# Side chain by side chain: a minibinder for a MafI family immunity protein

The target is a MafI family immunity protein from Chryseobacterium.

Target sequence: MKDNLLIQSLTILSKDASEQEEYIHNLFKDEKYTNAEELLLEFEDATFMIESYLNDQEISSLFFELKKLIDEIDIKKLFYTHQLRHGLWERVRLTSKELLIILKDQI

Starting binder sequence: MTVKEVKQINAEIRKALGEGKSEKVKAEAENVKYLILLYLNAVSIGDTETADALLPEVEIALIKYEAAQ

Folding the sequences together gives this model.
């Protein structure tokens, strides 16, 4: 089975900062483009898929933590490409990796 | 049109909406983004029949969006 939209978006969120910057530059066809908010928006588009997993406490806990981290990034406006190395983004990366491991075991 | 091109178009529409647009342009953009989401979901789960049916609808919606600008 191909990776569904949730898996695809979490995979991108789990990549290192330079890979995420390259993704953004490729997506907008602009090596000078500095707004990385699309990484979060692609995840938000896929969140409808999480509902069937929310009865699993480990999945729901990680998903809630991820949403909290993303809200904090949005509030603090930390979504420029040079800010992808910020500690909040590192926590997003770690949380996304953990969620991916569990989701891929169940798919 | 490829899946990569569709993702690029979706990202560009979201970027453009941040630049202030008329309500008509915003409404057409929401319609395009919705159809793109349905298309990308169909592709992601391997539903090629649905994806193939949706792609012309995405293309028509894009024409309407571009005409509204």
């Amino acid at each position: 089975m191909k990776d569904n939209l949730l898996i695809q978006s979490l995979t991108i969120l789990s990549k290192d900062a330079s890979e995420q910057e390259e993704y953004i530059h490729n997506l907008f066809k602009d090596e000078k483009y500095t707004n990385a908010e699309e990484l979060l928006l692609e995840f938000e588009d896929a969140t409808f898929m999480i509902e069937s997993y929310l009865n699993d406490q480990e999945i729901s806990s990680l998903f809630f933590e991820l949403k909290k981290l993303i809200d904090e990034i949005d509030i603090k406006k930390l979504f420029y490409t040079h800010q992808l190395r910020h500690g909040l983004w590192e926590r997003v990366r770690l949380t996304s990796k953990e969620l991916l491991i569990i989701l891929k075991d169940q798919i | 049109m490829t899946v990569k091109e569709v993702k690029q178009i979706n990202a560009e529409i979201r970027k453009a909406l941040g630049e202030g647009k008329s309500e008509k342009v915003k409404a057409e953009a929401e319609n395009v983004k919705y159809l793109i989401l349905l298309y990308l979901n169909a592709v992601s789960i391997g539903d090629t029949e649905t994806a193939d049916a949706l792609l012309p609808e995405v293309e028509i919606a894009l024409i309407k969006y571009e005409a509204a600008q």

All structures and binding effects here are computed rather than measured, so they may be mistaken.

## 1. What does Asn10Leu do to the binder?

Result: The replacement is predicted to diminish binding sharply. In the parent sequence, Asn10 on helix 1 only grazes the target's Asp45, yet with leucine there the binder cannot be placed reliably. So faint a contact does not explain the loss. The parent sequence stays.

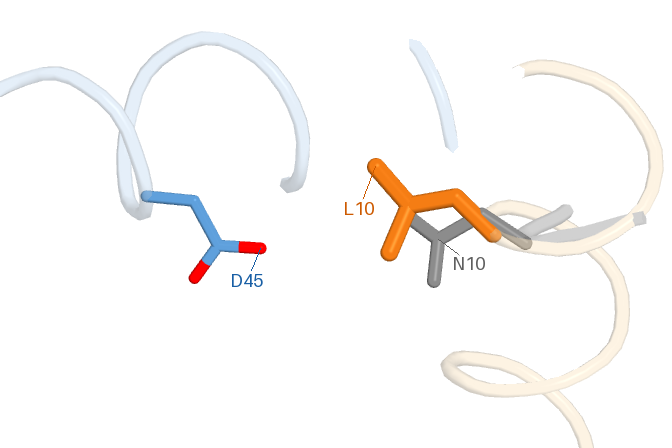
Asn10Leu near target Asp45, with the old side chain gray, the new one orange and the target residue blue. Here and below, any dashes link polar atoms that lie close in one sampled model; the text goes by what most predictions agree on, which may be fewer bonds.

## 2. How does Arg14Gln+Leu37Val fare?

Result: This variant is far inferior by the score and is dropped. The binder's Arg14, on helix 1, forms salt bridges with target Glu38 and Asp45 and rests against target Leu41. Leu37, on binder helix 2, also meets that aspartate. The variant has no dependable binding mode, plausibly because neutral glutamine cannot form salt bridges, though the shorter valine may contribute.

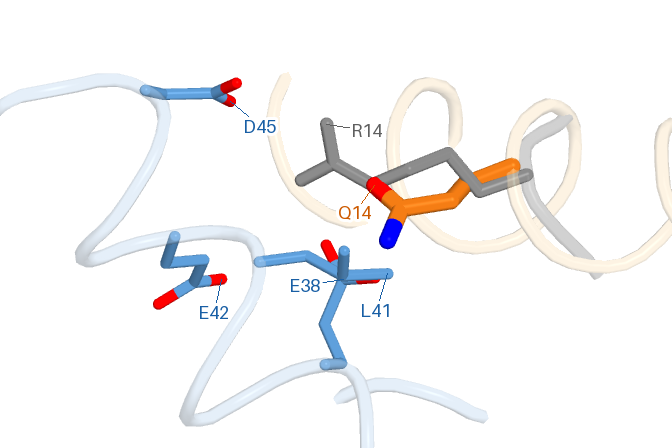
Arg14Gln overlaid on the earlier pose, with target Glu38, Leu41, Glu42 and Asp45.

## 3. What comes of Lys4Leu+Gln8Tyr+Asn41Leu?

Result: Predicted binding is greatly diminished, so none is kept. On binder helix 1, Lys4 brushes target Asn26, while Gln8 hydrogen-bonds to that residue's backbone and contacts target Leu27 and Lys29. On binder helix 2, Asn41 lies against target Leu5. The new contacts are uncertain. A rigid tyrosine might miss glutamine's hydrogen bond, but any of the three could be responsible.

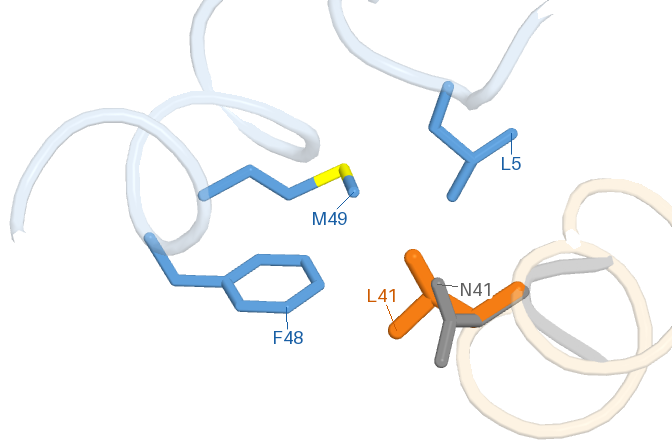
Asn41Leu superimposed on the earlier pose, with target Leu5, Phe48 and Met49.

## 4. What about Lys7Ser+Glu12Met+Asn41Tyr?

Result: By the score, the trio is far inferior, and the parent sequence stands. The binder's Lys7 hydrogen-bonds to target Gln8, its Glu12 skims target Phe28, and its Asn41 meets target Leu5. No trustworthy complex emerges for the variant. Serine is probably too short to reach lysine's partner, although its effect is not isolated.

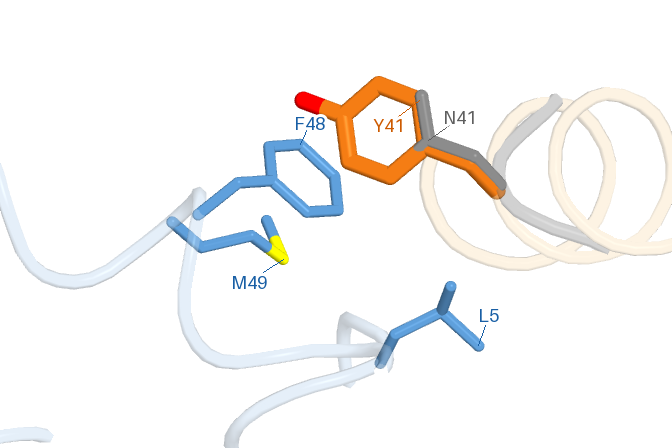
Asn41Tyr laid over the earlier pose, with target Leu5, Phe48 and Met49.

## 5. How does Lys7Pro+Arg14Tyr compare?

Result: The pair is predicted to diminish binding severely and is discarded. It removes the helix 1 side chains that bond to target Gln8, Glu38 and Asp45, and the binder's position becomes uncertain. Losing both positive charges is one likely cause. Proline also lacks a backbone amide hydrogen and may distort the helix.

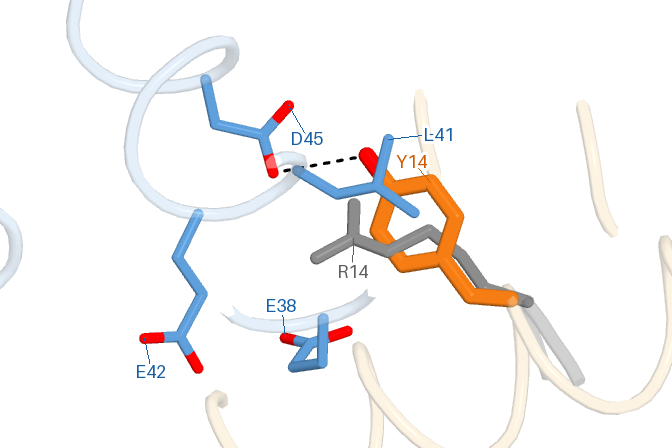
Arg14Tyr with target Glu38, Leu41, Glu42 and Asp45.

## 6. What happens with Ala11Lys+Leu40Met?

Result: The variant is much inferior by the score and is set aside. Ala11, on binder helix 1, nestles among target Leu27, Phe28 and Glu38, while Leu40, on helix 2, leans on target Leu5. No reliable arrangement is found afterward. Lysine may be too large for alanine's space, even with an acid nearby, but methionine could share the blame.

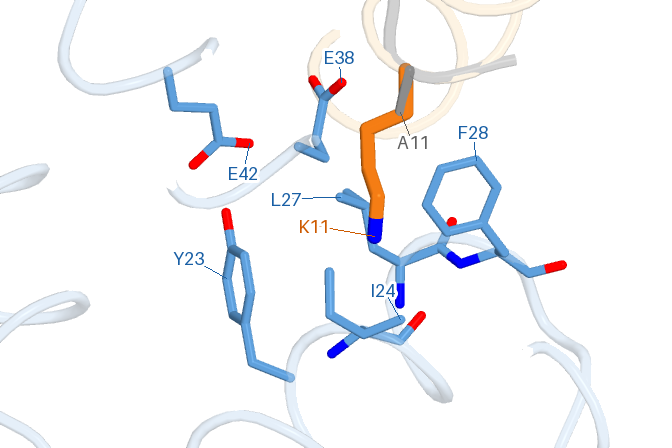
Ala11Lys overlaid on the earlier pose, with target Tyr23, Ile24, Leu27, Phe28, Glu38 and Glu42.

## 7. Where does Glu12His+Lys15Val lead?

Result: Predicted binding is essentially unchanged, and the parent sequence is retained. On binder helix 1, His12 engages target Phe28 more fully than glutamate does. The binder's Val15 keeps lysine's contact with that ring but loses the one with target Tyr33. The gain and the loss may cancel.

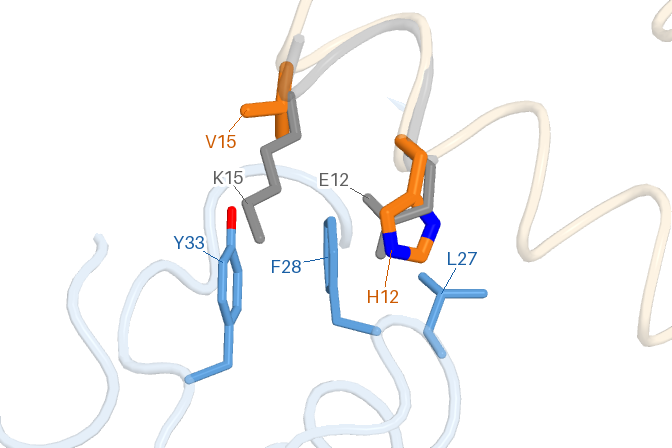
Glu12His+Lys15Val with target Leu27, Phe28 and Tyr33.

## 8. What is the effect of Ala27Ser+Ile45Leu?

Result: This variant is superior by the score and becomes the parent sequence. Both replacements sit on binder helix 2. Position 27 makes no lasting contact with the target before or after, while Leu45 gains only a glancing touch on target Asn4. These contacts do little to explain the improvement.

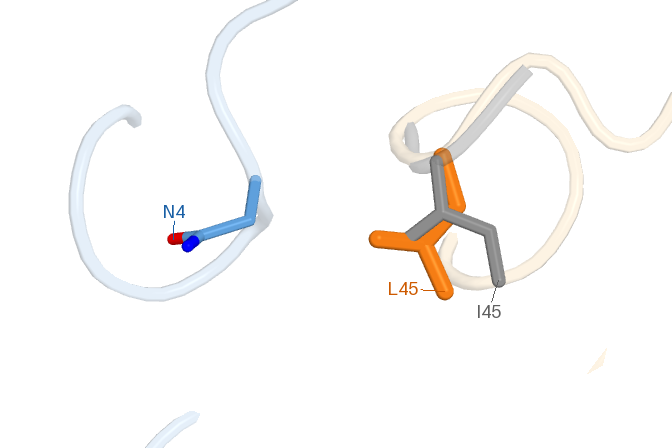
Ile45Leu beside target Asn4.

## 9. How does Glu12Asp+Arg14Gln turn out?

Result: Binding is predicted to diminish steeply, and neither replacement is kept. In the parent sequence, Glu12 rests on target Phe28 and Arg14 pairs with target Glu38 and Asp45. The variant cannot be positioned with confidence. Two setbacks now share Arg14Gln, which suggests that the salt bridges matter, although each includes another replacement.

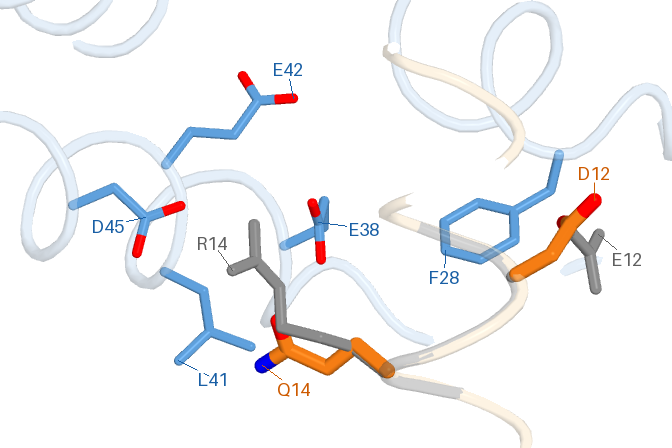
Glu12Asp+Arg14Gln superimposed on the earlier pose, with target Phe28, Glu38, Leu41, Glu42 and Asp45.

## 10. What does Gln8Glu do on its own?

Result: It is far inferior by the score, so glutamine stays. The binder's Gln8 hydrogen-bonds to the backbone of target Asn26 and lies against target Leu27 and Lys29, whereas Glu8 leaves the complex ill defined. Glutamate has nearly the same shape, but its charged side chain cannot donate a hydrogen bond to a backbone carbonyl. The missing donor, the added charge or both probably account for the loss.

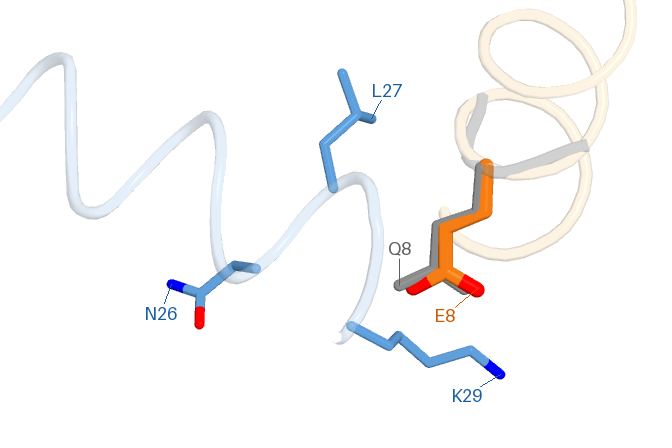
Gln8Glu laid over the earlier pose, with target Asn26, Leu27 and Lys29.

## 11. How does Asn41Lys fare?

Result: The replacement is predicted to boost binding and joins the parent sequence. On binder helix 2, position 41 switches partners from target Leu5 to target Phe48, perhaps because lysine's long, flexible carbon chain can lie along the aromatic ring.

Shifts elsewhere may also contribute. The binder's Ser44 gains a hydrogen bond to the backbone of target Leu5. Its Glu12 now touches target Lys29 and bonds to that residue's backbone, while its Gln8 loses contact with the same lysine.

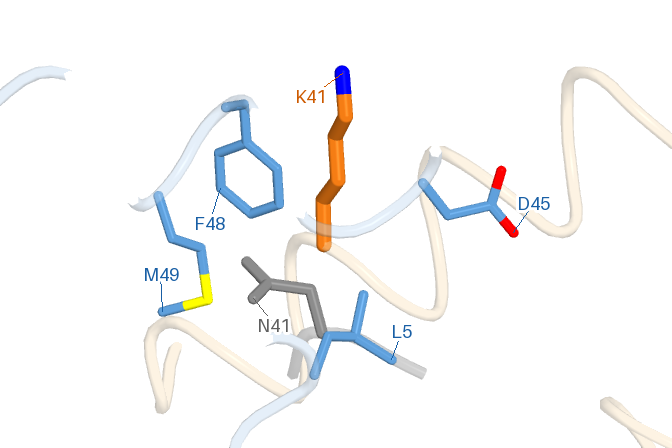
Asn41Lys with target Leu5, Asp45, Phe48 and Met49.

## 12. What comes of Asn10Leu+Glu12His+Ala42Ser?

Result: Superior by the score, this variant is the new parent sequence. Binder position 12 moves its hydrogen bond from the backbone of target Lys29 to that of target Phe28, and its packing follows. The binder's Leu10 grazes target Glu38 and Asp45, as asparagine does, and position 42 on helix 2 has no stable target contact either way.

Histidine's ring may suit the phenylalanine, but no single replacement can claim the gain. Asn10Leu, so costly in the starting sequence, is carried along here, which suggests that its effect depends on the surrounding sequence.

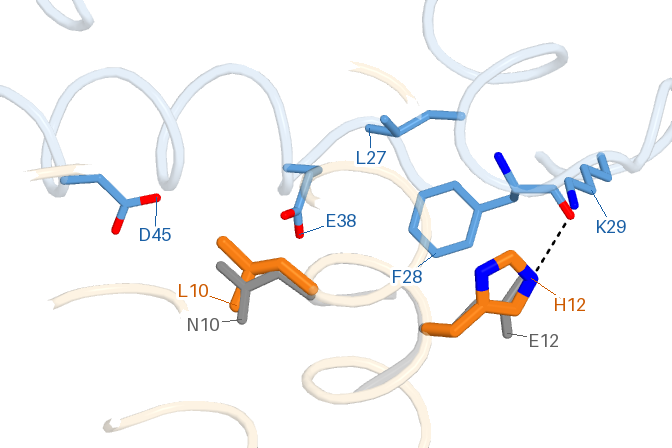
Asn10Leu+Glu12His with target Leu27, Phe28, Lys29, Glu38 and Asp45.

## 13. What happens with Gly18Lys?

Result: The variant is about level by the score and is not adopted. Gly18, on binder helix 1, has no regular partner on the target, while lysine reaches target Glu37 to form a salt bridge. The attraction may only just repay the cost of shedding water and restraining a flexible side chain.

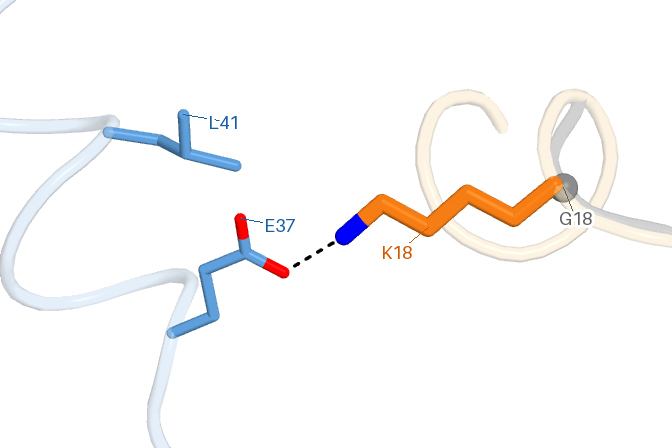
Gly18Lys with target Glu37 and Leu41.

## 14. How does Arg14Leu+Lys15Met+Leu40Phe compare?

Result: Together these are predicted to diminish binding drastically, and all are dropped. In the parent sequence, Arg14 bridges to target Glu38 and Asp45, Lys15 lies across target Phe28 and Tyr33, and Leu40 meets target Leu5. The variant yields no convincing placement. Leucine's inability to pair with the two acids is a likely cause, though the other replacements may add to it.

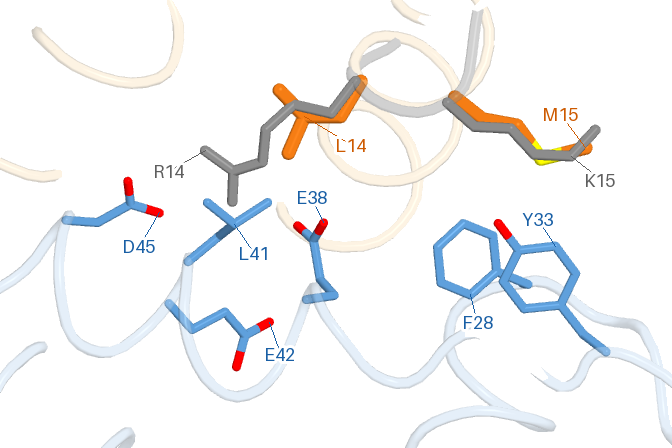
Arg14Leu+Lys15Met overlaid on the earlier pose, with target Phe28, Tyr33, Glu38, Leu41, Glu42 and Asp45.

## 15. What is the effect of Val43Gln?

Result: By the score it is far inferior, so valine remains. Neither side chain at this helix 2 position holds a contact with the target, yet the interface shifts. The binder's Gln8 loses its bond to the backbone of target Asn26 and its contact with target Leu27, and the binder's Ser44 loses its bond to the backbone of target Leu5.

In exchange, binder Val3 meets target Leu5 and Gln8, and binder Lys7 also reaches that leucine. Val43 may therefore act indirectly, helping to position the binder's helices for those hydrogen bonds.

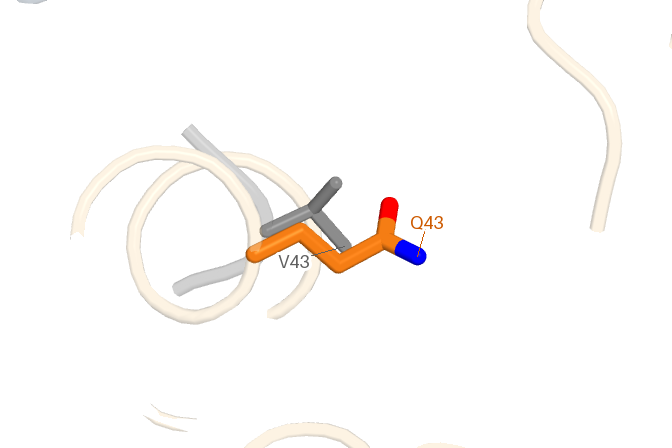
Val43Gln with the old binder laid onto the new pose and no target residue near enough to draw.

## 16. What about Ala53Ile?

Result: Predicted binding hardly moves, and the parent sequence is kept. Position 53 lies on binder helix 3, where neither alanine nor isoleucine consistently touches the target, which may be why the extra bulk matters little.

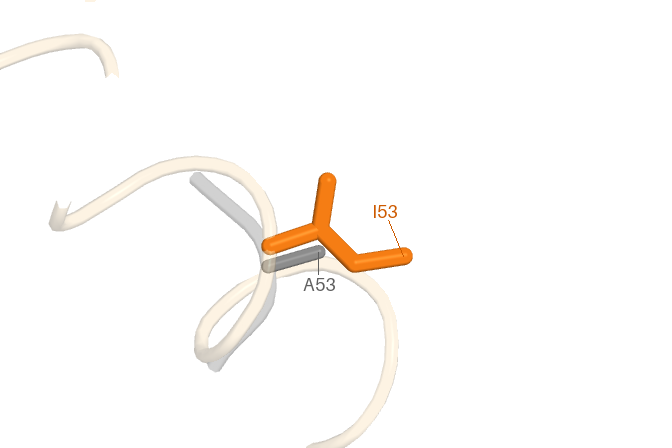
Ala53Ile, with no target residue close enough to show.

## What does this target want from a binder?

The best design is variant 12, which carries Asn10Leu+Glu12His+Ala27Ser+Asn41Lys+Ala42Ser+Ile45Leu. It is far superior to the start by the score, and its interface is predicted with confidence.

Final binder sequence: MTVKEVKQILAHIRKALGEGKSEKVKSEAENVKYLILLYLKSVSLGDTETADALLPEVEIALIKYEAAQ

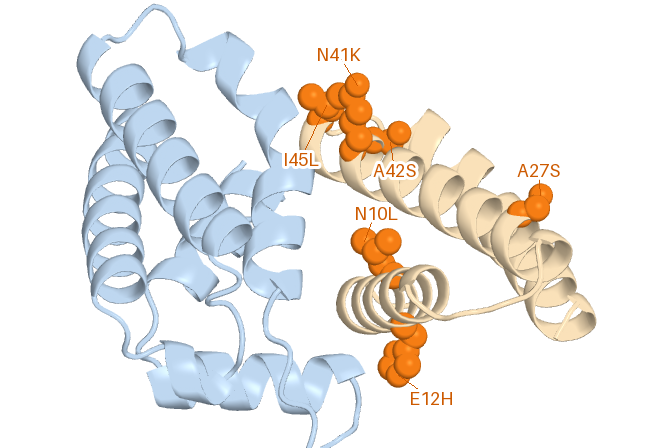
The whole final complex, with the target pale blue, the binder pale orange and side chains that differ from the start as orange spheres.

On binder helix 1, the predictions favor arginine at 14 against target Glu38 and Asp45, and glutamine at 8 to bond with the backbone of target Asn26. Small Ala11 fits beside target Leu27 and Phe28, while Lys7 reaches target Gln8. The binder's His12 and Lys15 both cover target Phe28, with the lysine extending to target Tyr33.

On binder helix 2, the favored design offers mostly aliphatic surface: Leu37 against target Asp45, Leu40 against target Leu5, and Lys41 and Leu45 against target Phe48. The binder's small, polar Ser44 bonds to the backbone of target Leu5 and touches target Met49.

Among things to avoid in the binder, the predictions point most directly to glutamate at 8 and glutamine at 43. They also disfavor losing Arg14, replacing Lys7 or Leu40, and enlarging Ala11, though that evidence comes only from combined replacements. Overall, they favor preserving the central salt bridges and the hydrogen bonds to the target's backbone while building contact with its two interface phenylalanines.